# Mutations in a minibinder designed against YncA

A phenylalanine that follows two consecutive cysteines on a β-strand marks the site studied on the L-amino acid N-acyltransferase YncA from Pseudomonadota. A 79-residue minibinder was modelled with its short strand paired to this target strand and its four helices against the surrounding surface. All structures and outcomes were computational predictions, and none was measured.

Target sequence: MAGILNAIIAIGGTTAHREPFDAARIQREFIAPARGICCFVALDAGAVRGFQALEWSDPDWPGADRLPADWAFISTYVAPGRHRRGIGRDLFDRTRAAARAAGVRFIDACIRLENAGGLAFYDRMGFKEYRRGAQTVSRRLRL

Starting binder: SRKIYHVKDLIKMYLKLSESQKKKVQAIRAILKYAKENNDEELLEAVKKAVKEAYKSGELSDDEFDIILFFDGFFEIFF

Here is the predicted structure of the unmutated complex.
Amino acid sequence: MAGILNAIIAIGGTTAHREPFDAARIQREFIAPARGICCFVALDAGAVRGFQALEWSDPDWPGADRLPADWAFISTYVAPGRHRRGIGRDLFDRTRAAARAAGVRFIDACIRLENAGGLAFYDRMGFKEYRRGAQTVSRRLRL
Amino acid sequence: SRKIYHVKDLIKMYLKLSESQKKKVQAIRAILKYAKENNDEELLEAVKKAVKEAYKSGELSDDEFDIILFFDGFFEIFF
């Protein structure tokens, strides 16, 4: 048992030398993007079960769907399977607290109409529809 | 049970590890990545099993284990 893990570590060490971990790059690309407010990850039953990110709107967005500068848009991923119960709510409790602390006025969620789980999730979190497109609906939560 | 981390805090946890702990976590991360990239399911399962047993036995701390899970799951979601 310990010998097997030690062998795995020895092999992995050689591989790690050729693909070094760059914490600063990970921080720039995934932790602190230019408009990032927060990114939470859920660990449960020995695995990552989901994550949720919140970013400020881009005031220079060229499209007609530009959001006001004091809004943030949310992205949620929850892994499918039996361990998914409550993951989204637990993530959102943290994201909502971070949004309030940052001074976010509205959280925007853009949800594909075919995504029944996403539609149900944001409805349960209190988001209200304010815009509907051909393939998506936009819901928002006032803070 | 369930733990919610800010991703920046997981990175801070990693950076606070000793150099020996960092090398161990990175070795495990690298072999998990290698197994996935090469579709070596037997190796992947062997490594995952060894990691879980090391956690149960105390050879891996809670922080080391959570950081390993983060790096492994982050790769599956984003890469």

Each mutant was made from, and compared with, the template, meaning the best design up to that point. Mutated positions always belong to the binder.

## Tyr5Glu + Ala54Glu

Tyr5, on the binder strand, paired its backbone with target Val41 and rested on Leu43. Ala54 in helix 3 touched target Leu5. The mutant scored far below the template, and no reliable complex emerged. Placing carboxylates beside leucines was probably costly, although either mutation could have been responsible.

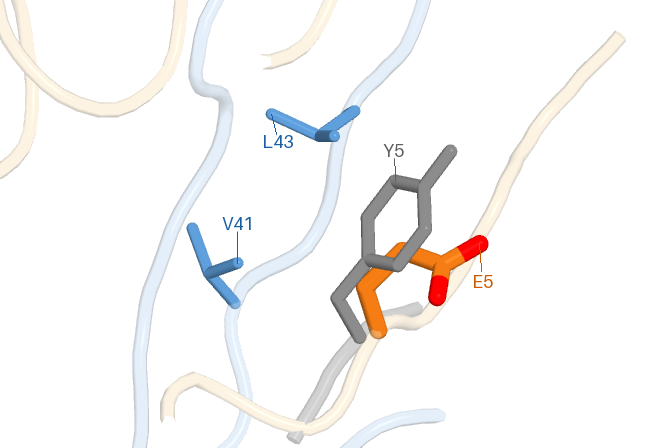
Tyr5Glu beside target Val41 and Leu43, with the old side chain gray, the new one orange and target residues blue. The close-ups each come from a single predicted structure, whose polar contacts are dashed; the discussion ignores those that don't recur across predictions.

## Ile4Lys + Val7Ile

Ile4, on the strand, nestled among target Phe40, Ala42, Asp90, Leu91 and Arg94. Val7 in helix 1 touched target Cys39 and Val41, sharing a backbone hydrogen bond with the former. The calculation strongly disfavored the pair and could not place the binder with confidence. Lysine may have buried a charge, and isoleucine may have crowded the paired backbones.

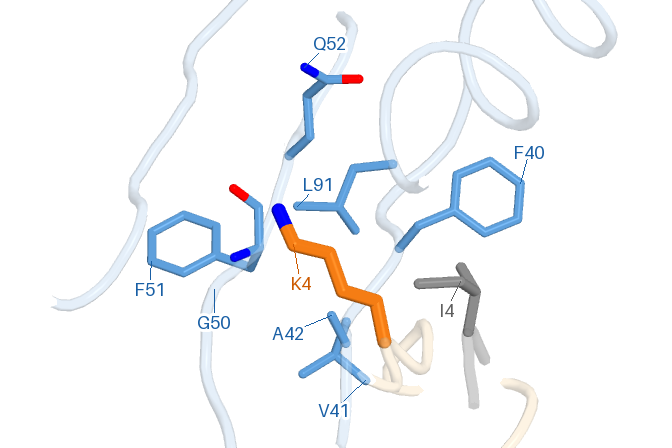
Ile4Lys, laid onto the template's pose, among target Phe40, Ala42 and Leu91.

## Tyr5Ala + Asp66Glu

Tyr5 and the helix 4 residue Asp66 both leaned on target Leu43. This mutant was much less likely to bind, by the model. Glu66 still reached Leu43, whereas Ala5 kept only its backbone bond, and binder Arg2 lost its salt bridge to target Asp44. Backbone pairing may be insufficient without a large side chain covering Leu43.

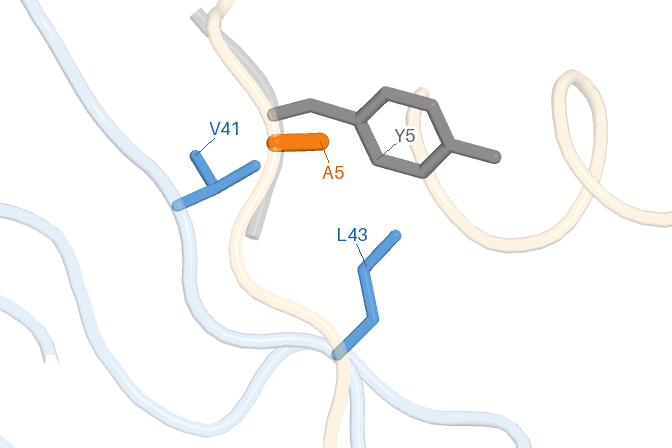
Tyr5Ala next to target Val41 and Leu43.

## Ala27Trp + Ile77Trp

Ala27 in helix 2 lay against target Ile9 and Gly12, and Ile77 in helix 4 against target Phe51 and Tyr77. The mutant scored about level with the template, which was retained. Trp27 reached target Ile9, Gly13 and Arg18, while Trp77 added target Val48, Arg49 and Gly50. The wider contact brought no evident net benefit.

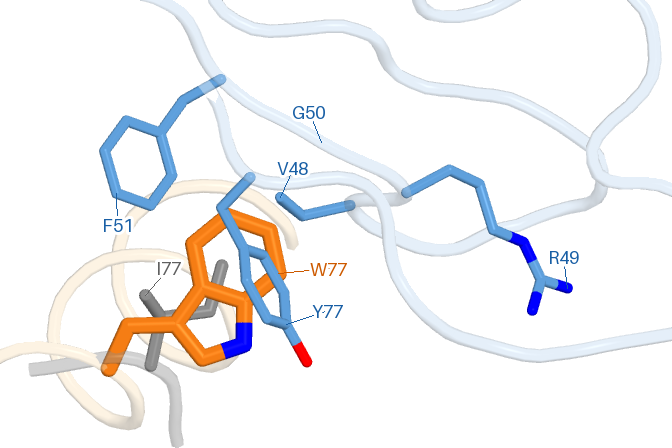
Ile77Trp with target Val48, Arg49, Gly50, Phe51 and Tyr77.

## Leu10Asn + Leu69Ser

Leu10 in helix 1 grazed target Val41, and Leu69 in helix 4 covered target Gly46. The mutant underperformed severely in silico. No dependable pose was found. Exchanging two leucines for small polar residues may have weakened the binder's own core as well as its interface.

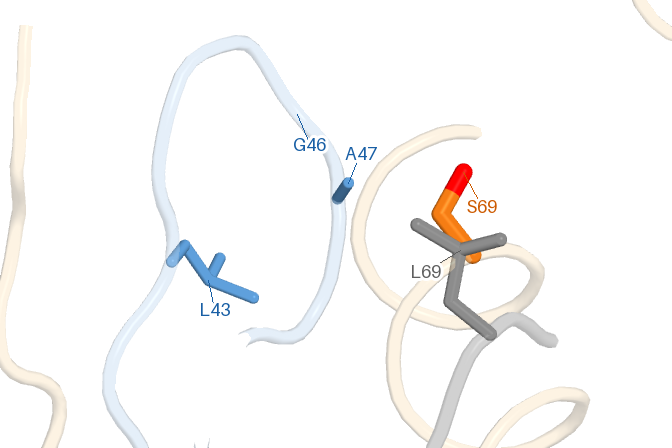
Leu69Ser near target Leu43, Gly46 and Ala47.

## Arg2Gln + Lys3Arg

On the strand, Arg2 formed salt bridges with target Asp44 and Asp90 and hydrogen bonds to the backbone of Arg85 and Gly86. Lys3 paired with the backbone of target Leu43. The mutations were expected to reduce affinity. Arg3 preserved the pairing, and Gln2 hydrogen-bonded to both aspartates, but the salt bridges were gone. Removing a positive charge from this acidic spot was the likelier cause.

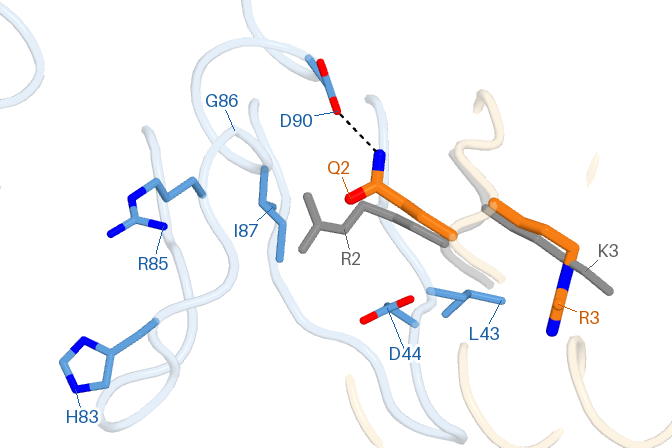
Arg2Gln + Lys3Arg with target Leu43, Asp44, Arg85, Gly86 and Asp90.

## Ala27Glu + Leu69Val

Ala27 faced target Ile9 and Gly12, while Leu69 sat on target Gly46. The mutant scored above the template and replaced it. Glu27 made no persistent contact, but Val69 met target Leu43, Gly46 and Ala47, and binder Phe65 also reached Gly46. The shorter hydrophobic side chain may have seated helix 4 better, although its contribution was not isolated. Binder Arg2 gave up its salt bridge to target Asp44, so that bridge appeared dispensable.

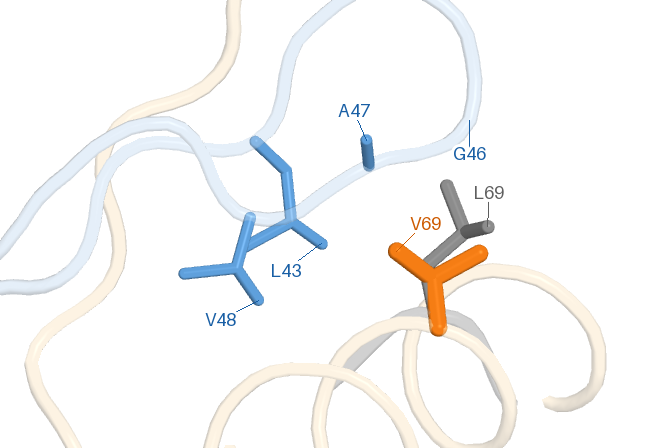
Leu69Val beside target Leu43, Gly46, Ala47 and Val48.

## Val7Tyr + Tyr14Ile

In helix 1 of the new template, Val7 fitted against target Phe30, Cys39 and Val41, and Tyr14 touched target Phe21. By the model, binding became far less likely, with no trustworthy arrangement of the two chains. Tyrosine was plausibly too bulky for position 7, though losing the ring at 14 could also have mattered.

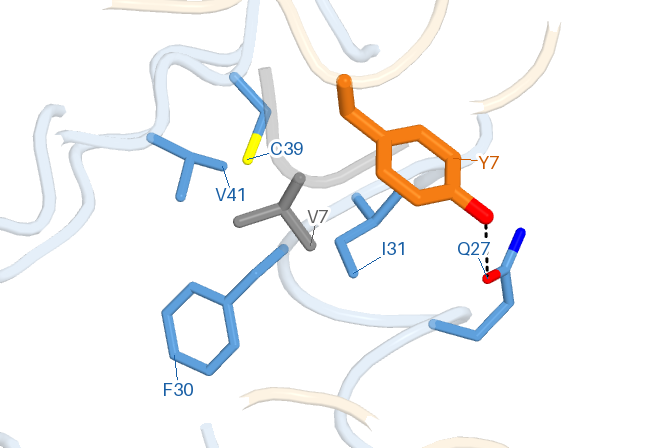
Val7Tyr among target Phe30, Ile31, Cys39 and Val41.

## Phe71Met + Gly73Pro

In helix 4, Phe71 contacted target Phe21 and Gly73 brushed target Val48. The calculation disfavored this mutant. Met71 still touched Phe21, but binder Phe70 lost target Val41 and binder Ile77 lost target Phe51. Proline, which cannot donate a helical hydrogen bond, may have distorted the helix.

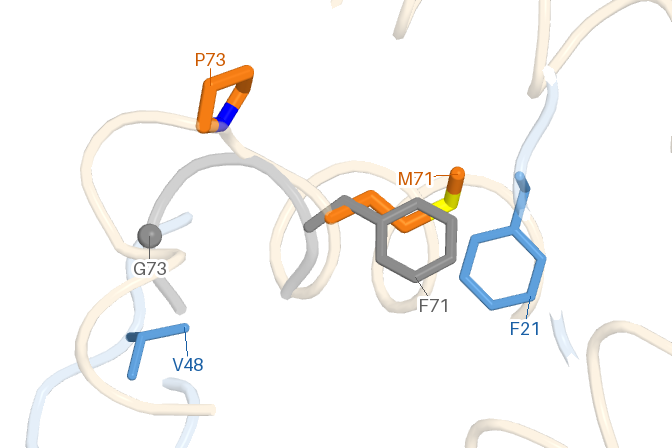
Phe71Met + Gly73Pro with target Phe21 and Val48.

## Glu76Ala + Ile77Met

Glu76 in helix 4 had no lasting partner on the target, while Ile77 touched target Val48, Phe51 and Tyr77. The mutant outperformed the template in silico, and both mutations were carried forward. Met77 kept only Phe51, but binder Glu27 and Ile28 now met target Ile9, and binder Val47 met target Ile8. The local contacts did not explain the gain; a small shift of the whole binder was one possibility.

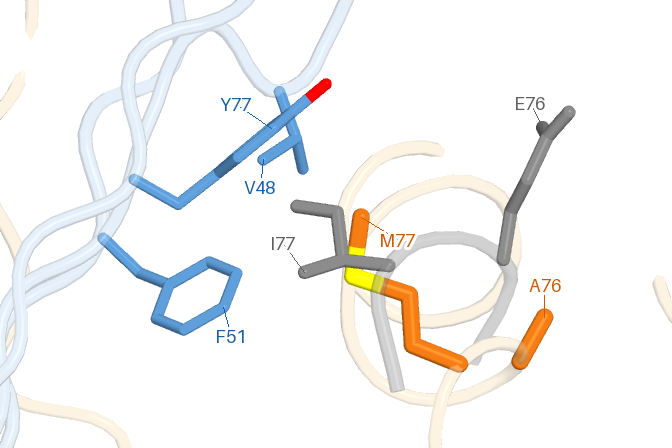
Glu76Ala + Ile77Met near target Val48, Phe51 and Tyr77.

## His6Thr + Phe78Leu

His6, on the strand, spanned target Cys38, Cys39 and Phe40 and hydrogen-bonded to the Cys39 backbone. Phe78 in helix 4 touched target Phe30. This pair scored below the template. Leu78 retained its partner, whereas Thr6 kept only Phe40, suggesting that threonine lacked the reach of histidine.

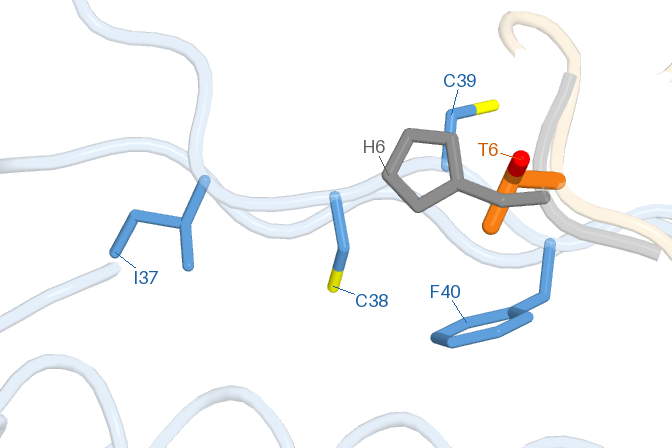
His6Thr along target Ile37, Cys38, Cys39 and Phe40.

## Lys3Leu + Tyr5Val

Lys3 and Tyr5 paired with the backbones of target Leu43 and Val41, respectively, and the tyrosine also covered Leu43. The mutations were expected to reduce affinity sharply. Both backbone bonds survived and Leu3 touched Leu43, but neither Val5 nor binder Val69 did. As with alanine at position 5, the missing ring seemed the best explanation.

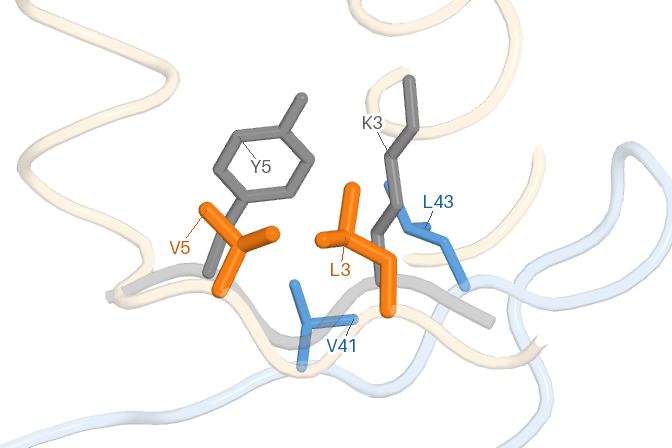
Lys3Leu + Tyr5Val opposite target Val41 and Leu43.

## Tyr34Glu + Phe75Met

Tyr34 in helix 2 rested on target Thr15 and Ala16, and Phe75 in helix 4 on target Ile26 and Phe30. The calculation showed no clear preference, so the template stayed. Glu34 hydrogen-bonded to target Thr14, Met75 kept Phe30, and binder Phe79 reached target Phe21. The new contacts may have offset those lost.

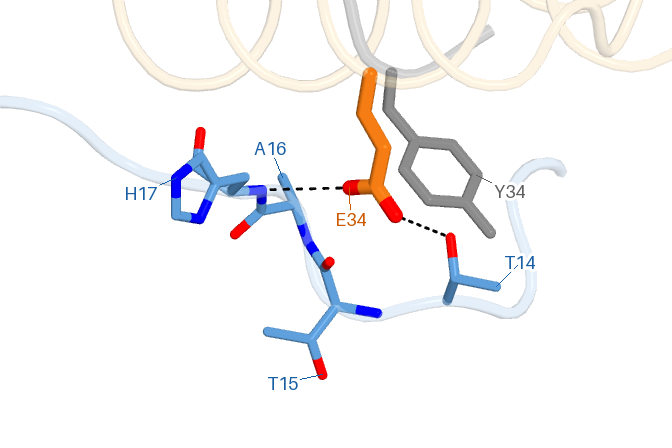
Tyr34Glu beside target Thr14, Thr15, Ala16 and His17.

## Ile4Arg + Glu53Arg

Ile4 occupied the pocket lined by target Phe40, Ala42 and Leu91, and Glu53 in helix 3 touched target Met1. The mutant scored far below the template and had no credible docked structure. Together with the lysine mutant, this suggested that the pocket rejects long cationic side chains, although neither mutation at position 4 was tested alone.

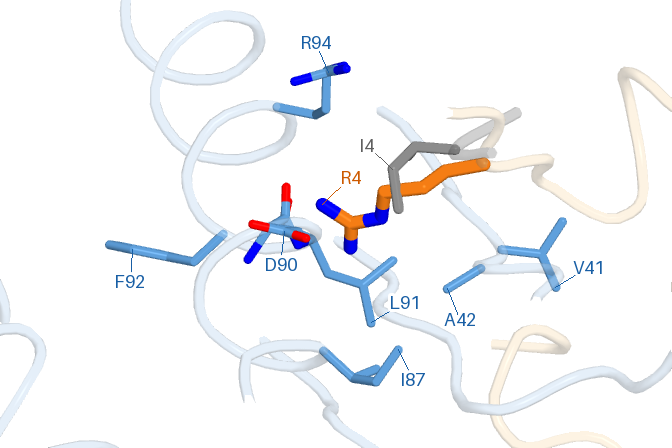
Ile4Arg, laid onto the template's pose, among target Ala42, Asp90, Leu91 and Arg94.

## Val51Ala + Phe74Ala

Val51 in helix 3 only skimmed target Leu5. Phe74 in helix 4 lay among target Phe30, Cys39, Val41, Val48 and Phe51. The mutant underperformed in silico. Ala51 made no stable contact, and Ala74 had only a glancing one with target Ile8. Vacating the hydrophobic hollow around position 74 probably caused the decline.

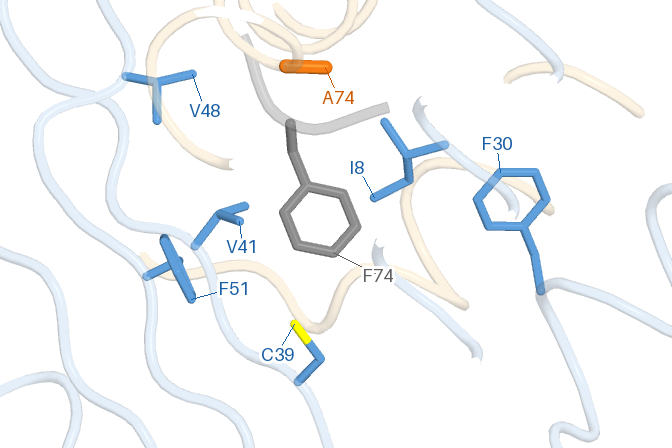
Phe74Ala with target Ile8, Phe30, Cys39, Val41, Val48 and Phe51.

## Lys52Arg + Phe74Leu

Lys52 in helix 3 did not consistently touch the target, while Phe74 filled the hollow just described. The model rated this mutant less likely to bind. Arg52 remained unengaged and Leu74 reached only target Phe30. Hydrophobicity alone was apparently no substitute for the breadth of an aromatic ring.

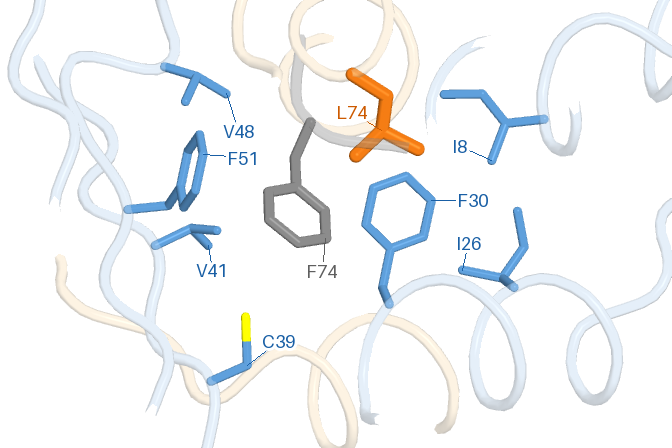
Phe74Leu among target Phe30, Cys39, Val41, Val48 and Phe51.

## Glu27Ala + Met77Ile

These mutations restored two starting residues. In the template, Glu27 touched target Ile9 and had acquired a salt bridge with target Arg18, while Met77 touched target Phe51. The reversion was disfavored by the calculation. Ala27 met target Ile9 and Gly12, and Ile77 met target Phe51 and Tyr77. At least one of Glu27 and Met77 therefore seemed useful, with the salt bridge a possible reason.

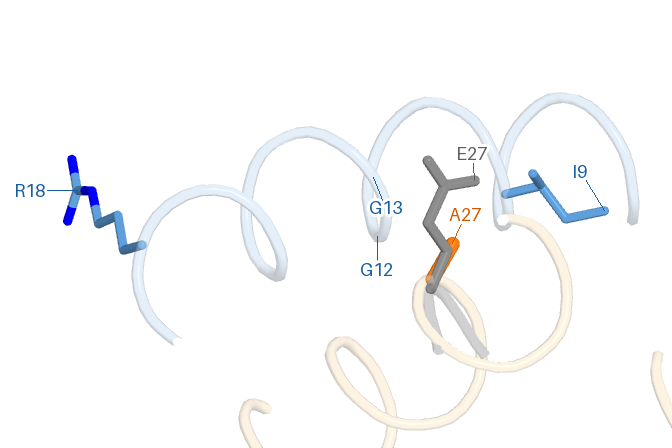
Glu27Ala near target Ile9, Gly12, Gly13 and Arg18.

## Val51Ile + Phe74Arg

Val51 lay at the fringe of target Leu5, and Phe74 linked target Phe30 with the nonpolar face of the target's sheet. A large reduction in affinity was expected for this mutant. Ile51 merely grazed target Ile8, and Arg74 target Tyr77. Binder Phe75 and Met77 lost target Ile26 and Phe51, respectively. The charged side chain was probably excluded from the hollow, unsettling its neighbors.

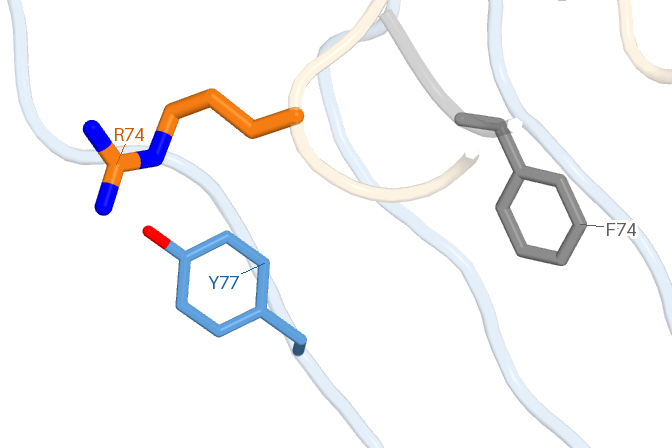
Phe74Arg near target Tyr77, with the template laid onto the mutant's pose.

## Final design and predicted preferences of the site

The best design was Ala27Glu + Leu69Val + Glu76Ala + Ile77Met. It scored far above the starting binder, and its interface was predicted with confidence.

Final binder: SRKIYHVKDLIKMYLKLSESQKKKVQEIRAILKYAKENNDEELLEAVKKAVKEAYKSGELSDDEFDIIVFFDGFFAMFF

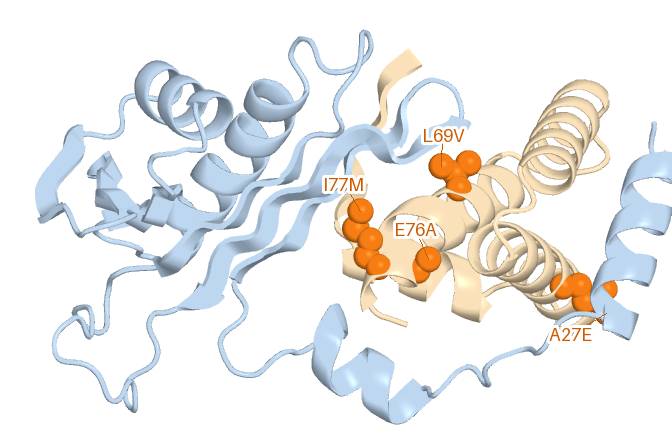
The final complex, with the target pale blue, the binder pale orange and side chains that differ from the start as orange spheres.

Because mutations came in pairs, preferences at single positions remained inferences. The predictions favored a binder whose backbone paired with target Cys39, Val41 and Leu43, supported by well-matched side chains. These were a cationic Arg2 near target Asp90, a nonpolar Ile4 between target Phe40 and Leu91, an aromatic Tyr5 over target Leu43, a hydrogen-bonding His6 and a compact Val7.

On helix 4, the calculations favored Phe74 in the hollow between target Phe30 and Phe51, and a small hydrophobic residue at position 69 over target Gly46. They also favored the combination of Ala76, Met77 and an acidic residue at 27 facing target Arg18. Binder positions 34 and 75 appeared more permissive.

The predictions argued against charge at binder positions 4, 5 and 74, smaller side chains at 5, 6 and 74, added bulk at 7, polar replacements at 10 and 69, and proline within helix 4. Enlarging the contact area with tryptophans at 27 and 77 was not enough to enhance predicted affinity.